A phenylalanine on a strand of the target, a DUF4426 domain-containing protein from a Gammaproteobacteria bacterium, lends its aromatic ring to a site made of strands, loops and short helical stretches. The binder is a nanobody, numbered sequentially along its chain rather than by an antibody scheme. All structures and binding effects here are inferred by computation, not observed.

Target sequence: MKHFVWISLLYSSQVYCQQVQNWKDYDIHYSTFSSKLIPVDVATAHNIVRAENRIIINVSIRKKEVPVSAEIRGTAFNLLSQEIELTFTEVREQQAIYYIASQIVNEKDTVSLQIFIKPKPEKDTYKLEFTRQYY

Starting nanobody: EVQLVESGGGLVQAGGSLRLSCAASGFTLGEVVTYWYRQAPGKEREWVAAIVLETMPFYADSVKGRFTISRDNSKNTVYLQMNSLKPEDTAVYYCNVETLLRSGSIEDYWGQGTQVTVSS

Structure prediction before any mutation:
């Protein structure tokens, strides 16, 4: 297919598909993506800095397809094992509830994320871990 | 080739509902930001709603509570459910996708538009 090479090059470094982990009755949706993909008006309304070296980390929790709120904290680790605390902001848009944090990344960096999620009705905390590579 | 095709427009009475669709080919909508814009005759194009990936919708104040944006990855399609329509919602509605190139430039793609007419 003559178009595949260009399409994969356009997307490969800064955009990720939404992923899901399951815990108890919860589906925990998460993603990272370039802050430059946030619409300008949205970035202004939520005090998000759009920059080439910034990513957005998004977490959304659902219980049986119903969005739920949660206490969320987390840490990002780069290749030098430097630890940076993530600050999550809750966003509510009509029925949607999601959490976003912003993090600086360098080119050719690997970022490991450790996010602790406590849905409001739960006594327990889930640990979400994943790694992203930036080119 | 990248294509966006809007559909679902039409004539509807005030208070009615329509669902617009934006079907994509040549790329995957799950990796981009999708917008709905509208343009009434003689007016500037205005932003209506956006969805980042699957779970991050955003709305203009003028449509909050009436319009809902959603995405179906299995059909590579973004929807705009429009409820409680008013005559001032009459416009051509456009689907727009923004993607970030490796150069750091933003490239965008537009559909042809679909007409929505709300009669009183």
């Amino acid at each position: 297919m003559k178009h595949f090479v260009w399409i994969s090059l356009l997307y490969s470094s800064q955009v990720y598909c939404q992923q899901v982990q399951n815990w108890k009755d919860y589906d925990i949706h998460y993603s990272t993506f370039s802050s430059k993909l946030i619409p300008v008006d949205v970035a202004t309304a939520h005090n998000i800095v759009r920059a080439e070296n910034r990513i957005i980390i998004n977490v959304s929790i659902r219980k049986k397809e119903v969005p739920v709120s949660a206490e969320i904290r987390g840490t990002a680790f780069n290749l030098l094992s430097q630890e940076i605390e993530l600050t999550f902001t809750e966003v509510r848009e009509q029925q949607a509830i999601y959490y976003i944090a912003s993090q600086i990344v360098n080119e050719k960096d690997t970022v490991s994320l450790q996010i602790f999620i406590k849905p409001k009705p739960e006594k327990d905390t889930y640990k979400l871990e994943f790694t992203r590579q930036y080119y | 080739e990248v294509q966006l095709v809007e559909s679902g427009g039409g004539l509807v009475q005030a208070g009615g509902s329509l669902r617009l669709s934006c079907a994509a080919s040549g790329f995957t909508l799950g990796e981009v930001v999708t917008y709905w814009y509208r343009q009434a005759p003689g007016k500037e194009r205005e932003w209506v709603a956006a969805i980042v990936l699957e779970t991050m919708p955003f709305y203009a104040d003028s449509v909050k509570g009436r319009f809902t944006i959603s995405r179906d990855n299995s059909k590579n399609t973004v929807y705009l459910q429009m409820n409680s329509l008013k005559p001032e919602d009459t416009a051509v509605y456009y689907c727009n996708v923004e993607t970030l190139l490796r150069s750091g430039s933003i490239e965008d793609y537009w559909g042809q538009g679909t007409q929505v007419t709300v009669s009183s």

At the outset, CDR2 makes most of the contacts, meeting target Phe33, Asn58, Tyr98 and their neighbours, while CDR1 reaches target Tyr11, Cys17, Leu37 and Pro39. Each variant is built on the incumbent, the best design so far, and compared with it.

The first variant combines V32I and M56K. Binder Val32 in CDR1 grazes target Tyr11, while Met56 in CDR2 packs against target Phe33, Asn58, Tyr98 and Ile100. The predicted interaction suffers badly, and no reliable pose emerges. Placing a charge among hydrophobic side chains may be costly here, but the pairing leaves the cause open.

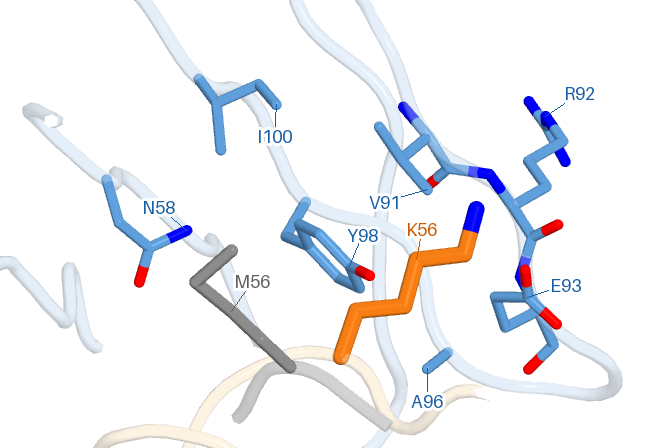
M56K overlaid on the earlier pose near target Asn58, Tyr98 and Ile100, with the old side chain gray, the new one orange and target residues blue. Here and below, any dashes link polar atoms that lie close in one sampled model; the discussion ignores those that don't recur across predictions.

V32I next appears with V33A, also in CDR1, where binder Val33 rests on target Leu37. This variant is a stronger predicted hit and becomes the incumbent. Ile32 makes no lasting contact, and Ala33 still meets Leu37. As the pose shifts, binder Val52 also reaches Leu37 and binder Thr55 leaves target Ser60. The smaller alanine may let the nanobody settle differently around the leucine, though neither substitution is tested alone.

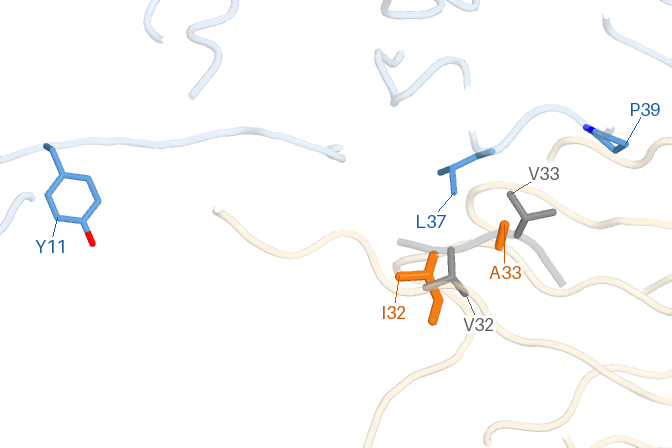
V32I and V33A with target Tyr11, Leu37 and Pro39.

F58R replaces a CDR2 ring lying on target Ile38, Pro39 and Val42, and L100W enlarges a CDR3 residue that brushes target Ser34. Modelled binding trails the incumbent's by a wide margin, with no dependable pose. Arginine probably suits that nonpolar patch poorly, and tryptophan may add crowding.

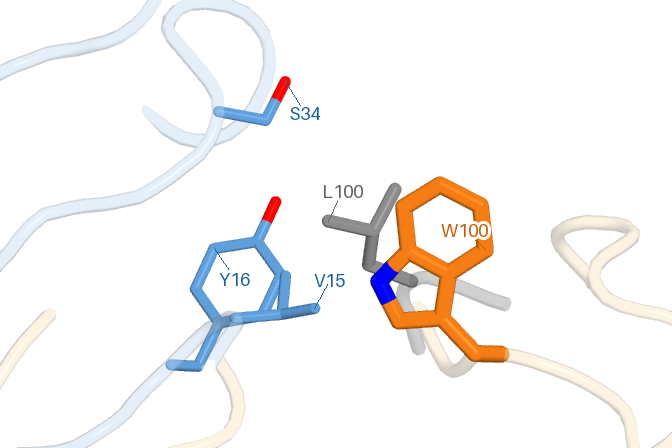
L100W overlaid on the earlier pose near target Val15, Tyr16 and Ser34.

F58V shrinks the same ring, alongside G104E at a CDR3 glycine that just reaches target Glu52. The computed interaction suffers. In a shifted pose, binder Val58 keeps target Pro39 and Val42 but loses Ile38, and binder Glu104 finds no stable partner. Valine likely covers too little of the patch, and the new acid may be repelled by the target's glutamate.

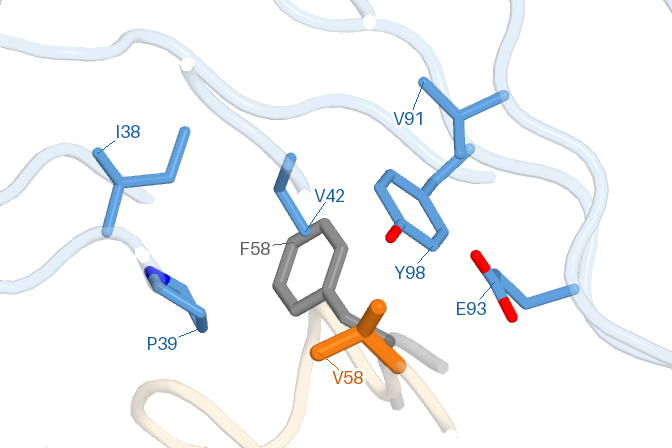
F58V with target Ile38, Pro39, Val42 and Tyr98.

M56K returns, paired with E98Q in CDR3. Binder Met56 now lies against target Phe33, Asn58 and Tyr98, and binder Glu98 skims target Lys36 and Leu37. The variant is predicted to be a stronger hit and takes over as incumbent. Lys56 preserves the packing and adds hydrogen bonds to target Gln18 and Ser31, while Gln98 stays peripheral. Binder Glu31 gains contact with target Phe33 and a hydrogen bond to the Ser34 backbone, although binder Phe58 loses target Ile38 and binder Tyr59 stops packing on target Glu93.

Lysine plausibly fits because its hydrocarbon stem stands in for methionine while its amine reaches polar partners. Yet it fared badly earlier, without Ala33 or Gln98, so any benefit seems to depend on context.

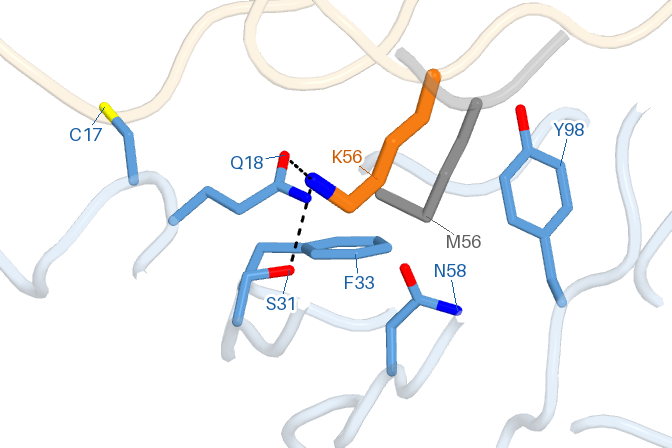
M56K with target Gln18, Ser31, Phe33, Asn58 and Tyr98.

F27K alters a CDR1 residue that now has no settled contact. Its partner, Y59W, alters a CDR2 residue that packs against target Gln94 and shares a backbone hydrogen bond with Glu93. Predicted binding falls far behind the incumbent's, and the pose becomes uncertain. Tryptophan may be too bulky there, or Phe27 may support its own loop.

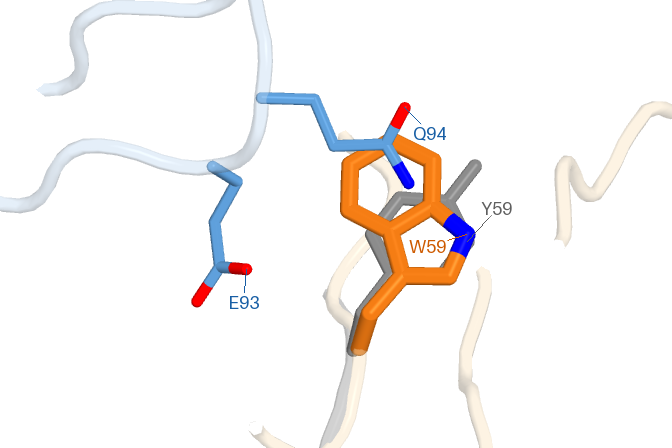
Y59W overlaid on the earlier pose near target Glu93 and Gln94.

G30T and T55I change a CDR1 glycine that grazes target Gln14 and a CDR2 threonine hydrogen-bonded to target Gln18. The modelled interaction suffers heavily. The pose moves, leaving Thr30 without a steady contact and putting Ile55 on target Phe33 and Asn58, while binder Lys56 loses Phe33. Binder Ala50 and Phe58 pick up target Pro39 and Ile38, respectively. This added packing apparently cannot repay a lost hydroxyl and a displaced lysine.

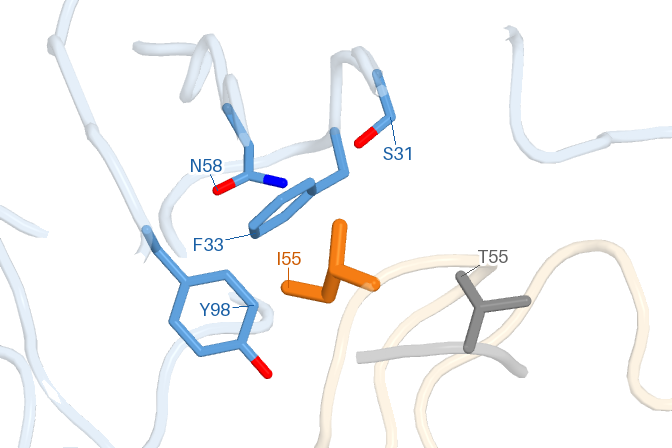
T55I with target Ser31, Phe33, Asn58 and Tyr98, the old binder overlaid on the new pose.

The next substitutions are Y35F and L53N. Binder Tyr35 in CDR1 lies on target Pro39 and hydrogen-bonds to the Leu37 backbone, while Leu53 in CDR2 covers target Cys17 and Phe33. The result is a far weaker predicted hit, with no trustworthy pose. Either the missing tyrosine hydroxyl or a polar amide against the target's ring could explain it.

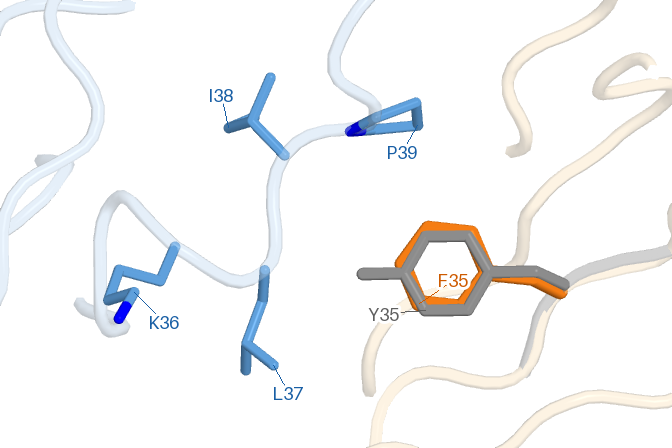
Y35F overlaid on the earlier pose near target Leu37 and Pro39.

L53D puts an acid at that leucine's position, and F58S replaces the ring that now spans target Pro39, Val42, Val91, Glu93 and Tyr98. Computed binding lags far behind the incumbent's, and no clear pose forms. Both substitutions remove hydrophobic cover, and aspartate is probably expensive to bury.

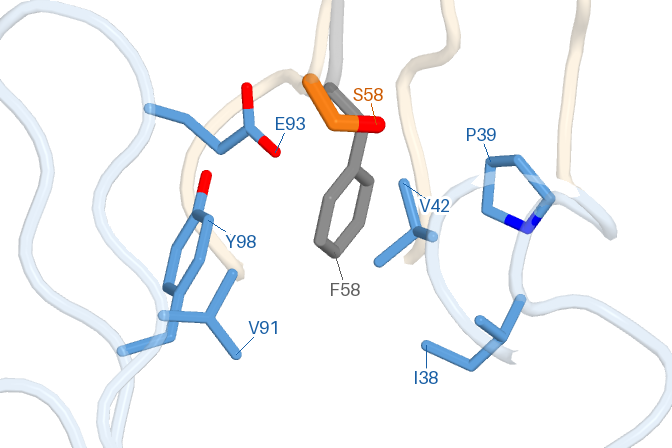
F58S overlaid on the earlier pose near target Pro39, Val42, Val91 and Tyr98.

K56G strips the side chain that bonds to target Gln18 and Ser31 and packs on Phe33, Asn58 and Tyr98. R102G accompanies it at a CDR3 arginine lightly touching target Ser12 and Gln14. The predicted interaction suffers. Gly56 only skims target Ala96 and Tyr98, and Gly102 has no lasting contact. In the altered pose, binder Thr55 trades target Gln18 for Phe33 and a hydrogen bond to Asn58, binder Ala50 gains target Pro39, and binder Glu31 loses target Phe33 and Ser34. Threonine seems to fill the lysine's place only partly.

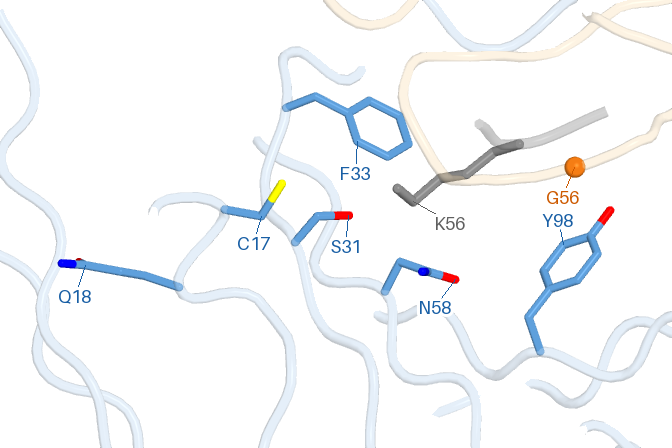
K56G with target Gln18, Ser31, Phe33, Asn58 and Tyr98.

Y35W enlarges the tyrosine at target Leu37 and Pro39, while L101V shortens a CDR3 residue with no regular target contact. This is a much weaker hit in the model, lacking a credible pose. Tryptophan likely cannot reproduce the tyrosine's fit and hydrogen-bond geometry.

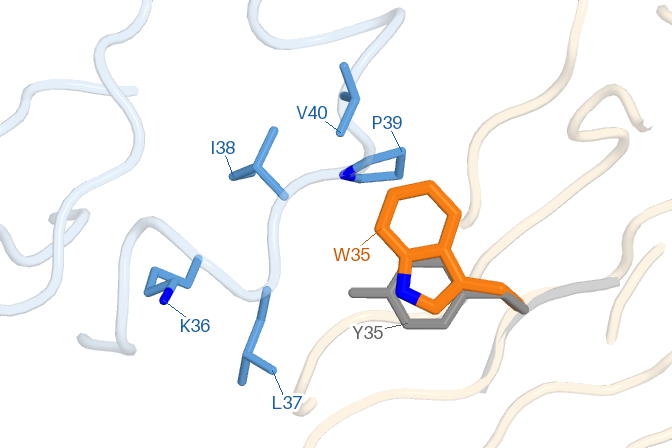
Y35W overlaid on the earlier pose near target Leu37, Ile38 and Pro39.

L29P and A50S change a CDR1 leucine resting on target Leu9 and a CDR2 alanine at the edge of target Pro39. Expected binding is far below the incumbent's, with the pose unresolved. Proline may distort CDR1, and serine adds polarity beside a nonpolar ring.

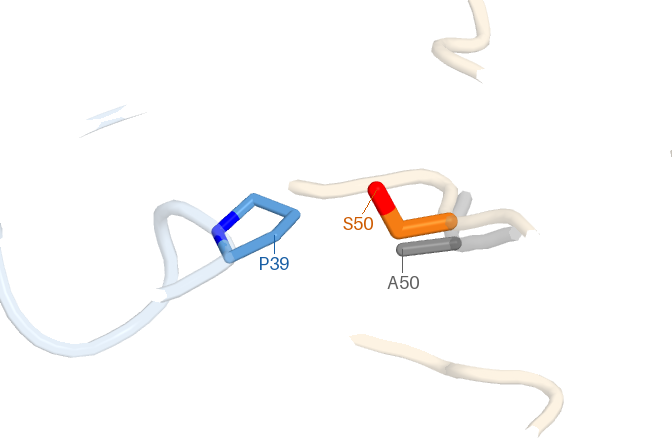
A50S overlaid on the earlier pose near target Pro39.

Q98N and L101N both fall in CDR3, where binder Gln98 brushes target Lys36 and Leu37 and binder Leu101 has no steady partner. The computed interaction suffers severely, and no convincing pose remains. Such sparse contacts do not explain the loss.

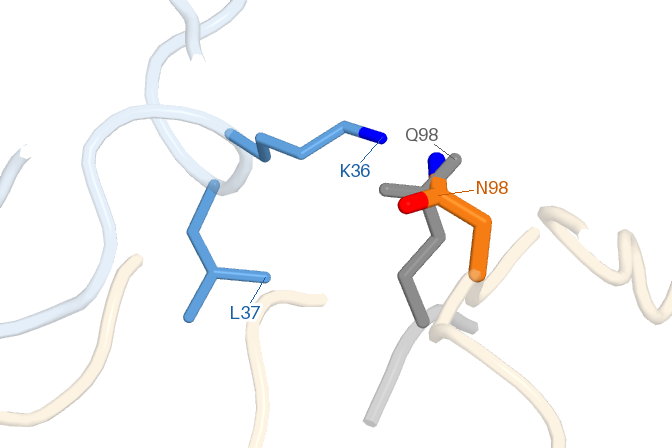
Q98N overlaid on the earlier pose near target Lys36 and Leu37.

E31K and Y35R make CDR1 more positive. Binder Glu31 packs on target Phe33 and bonds to the Ser34 backbone, and Tyr35 holds target Leu37 and Pro39. The variant is a far weaker predicted hit and has no reliable pose. Lysine cannot accept a backbone hydrogen bond as glutamate can, and arginine probably replaces the tyrosine ring poorly.

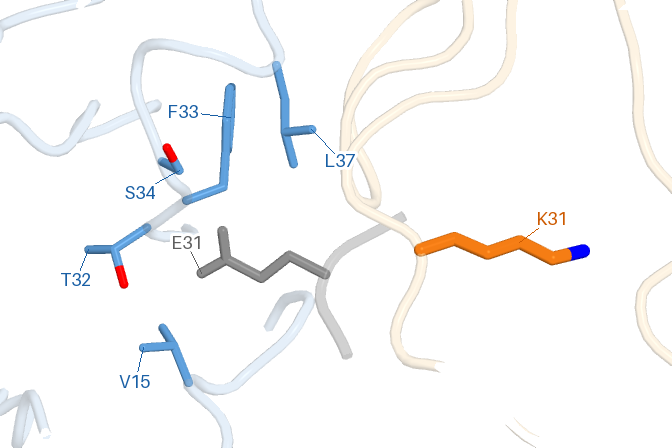
E31K overlaid on the earlier pose near target Phe33, Ser34 and Leu37.

V52N and P57F lie in CDR2, where binder Val52 contacts target Phe33 and Leu37, and Pro57 shares a backbone hydrogen bond with target Tyr98. Modelled binding trails the incumbent's badly, without a settled pose. Asparagine may be too polar for its neighbours, and losing proline may loosen the loop.

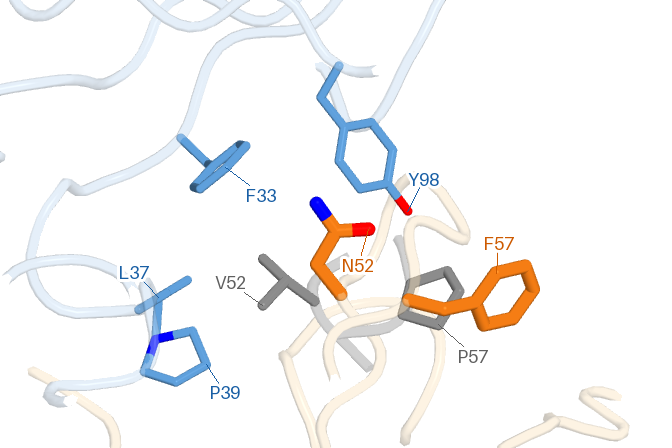
V52N and P57F overlaid on the earlier pose near target Phe33, Leu37 and Tyr98.

A50I adds bulk at the alanine grazing target Pro39, and L53M swaps the leucine on target Cys17 and Phe33 for an unbranched chain. The predicted interaction suffers greatly, leaving no dependable pose. Both residues stay hydrophobic, so shape is the likelier problem.

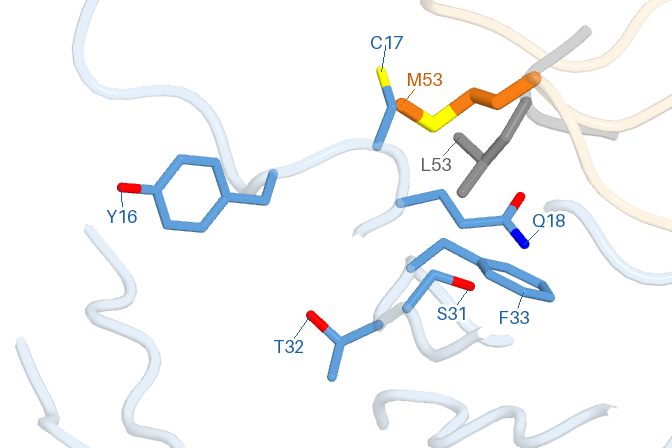
L53M overlaid on the earlier pose near target Cys17 and Phe33.

L29T and L53Y replace the binder leucines on target Leu9 and on target Cys17 and Phe33. The computed hit is much weaker than the incumbent, and its pose is doubtful. Threonine may fall short of Leu9, while tyrosine may overfill the other space.

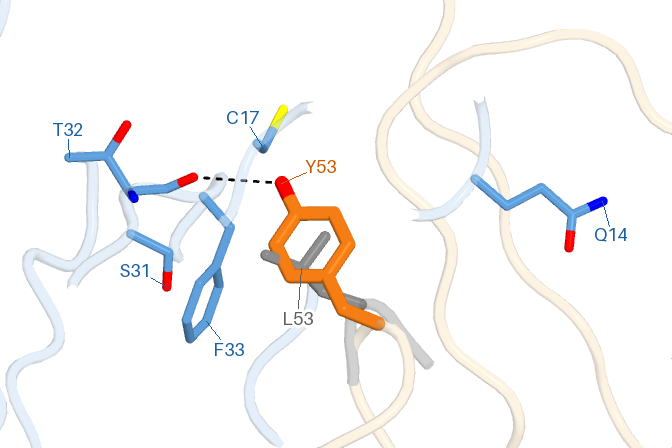
L53Y with target Gln14, Cys17 and Phe33.

L29F and F58L exchange residue types between the contact with target Leu9 and the patch around target Pro39, Val42 and Tyr98. Predicted binding falls far short of the incumbent's, with no clear pose. Hydrophobicity alone seems insufficient: a ring may crowd the first site, and leucine may underfill the second.

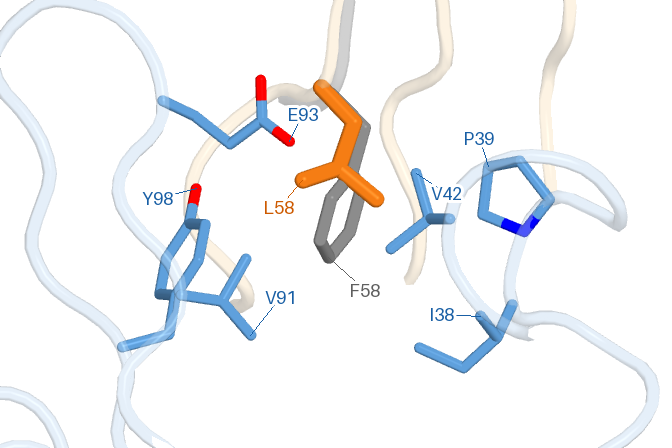
F58L overlaid on the earlier pose near target Pro39, Val42, Val91 and Tyr98.

The best design overall carries V32I, V33A, M56K and E98Q. It is predicted to bind far better than the starting nanobody, with a confidently modelled interface.

Final sequence: EVQLVESGGGLVQAGGSLRLSCAASGFTLGEIATYWYRQAPGKEREWVAAIVLETKPFYADSVKGRFTISRDNSKNTVYLQMNSLKPEDTAVYYCNVQTLLRSGSIEDYWGQGTQVTVSS

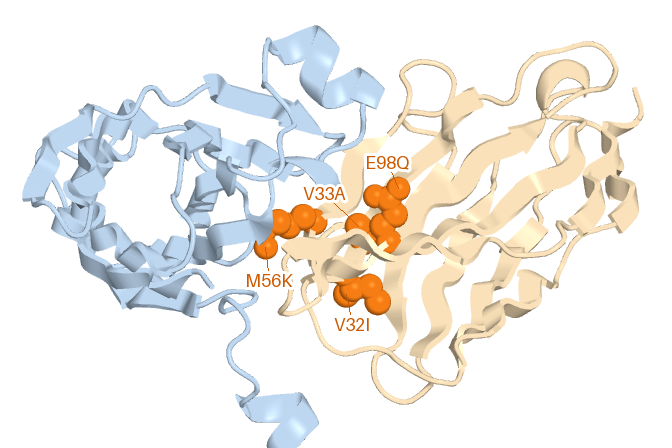
The whole final complex, with the target pale blue, the binder pale orange and side chains that differ from the start as orange spheres.

The predictions favor close-fitting hydrophobic cover bordered by hydrogen bonds, mostly from CDR1 and CDR2. Around target Phe33, that means binder Val52, Leu53 and Glu31, with Lys56 offering both a nonpolar stem and an amine for target Gln18 and Ser31. Binder Thr55 also bonds to Gln18. The target's stretch from Leu37 to Val42 suits a small residue at binder position 33, tyrosine at 35 and phenylalanine at 58, while target Leu9 suits leucine at 29. Binder Pro57 and Tyr59 add backbone hydrogen bonds with target Tyr98 and Glu93. The framework helps too, with Trp47 on target Pro39 and Val42 and Lys64 in a salt bridge to target Glu93.

The predictions argue against polar or charged replacements at binder positions 52, 53 and 58, removing the side chain at 56, losing the hydroxyl at 35 or 55, and resizing well-packed residues. Even lightly engaged CDR3 positions call for caution. Because every substitution comes paired with another, these preferences remain inferences, best supported where different variants agree, as at positions 29, 35, 53 and 58.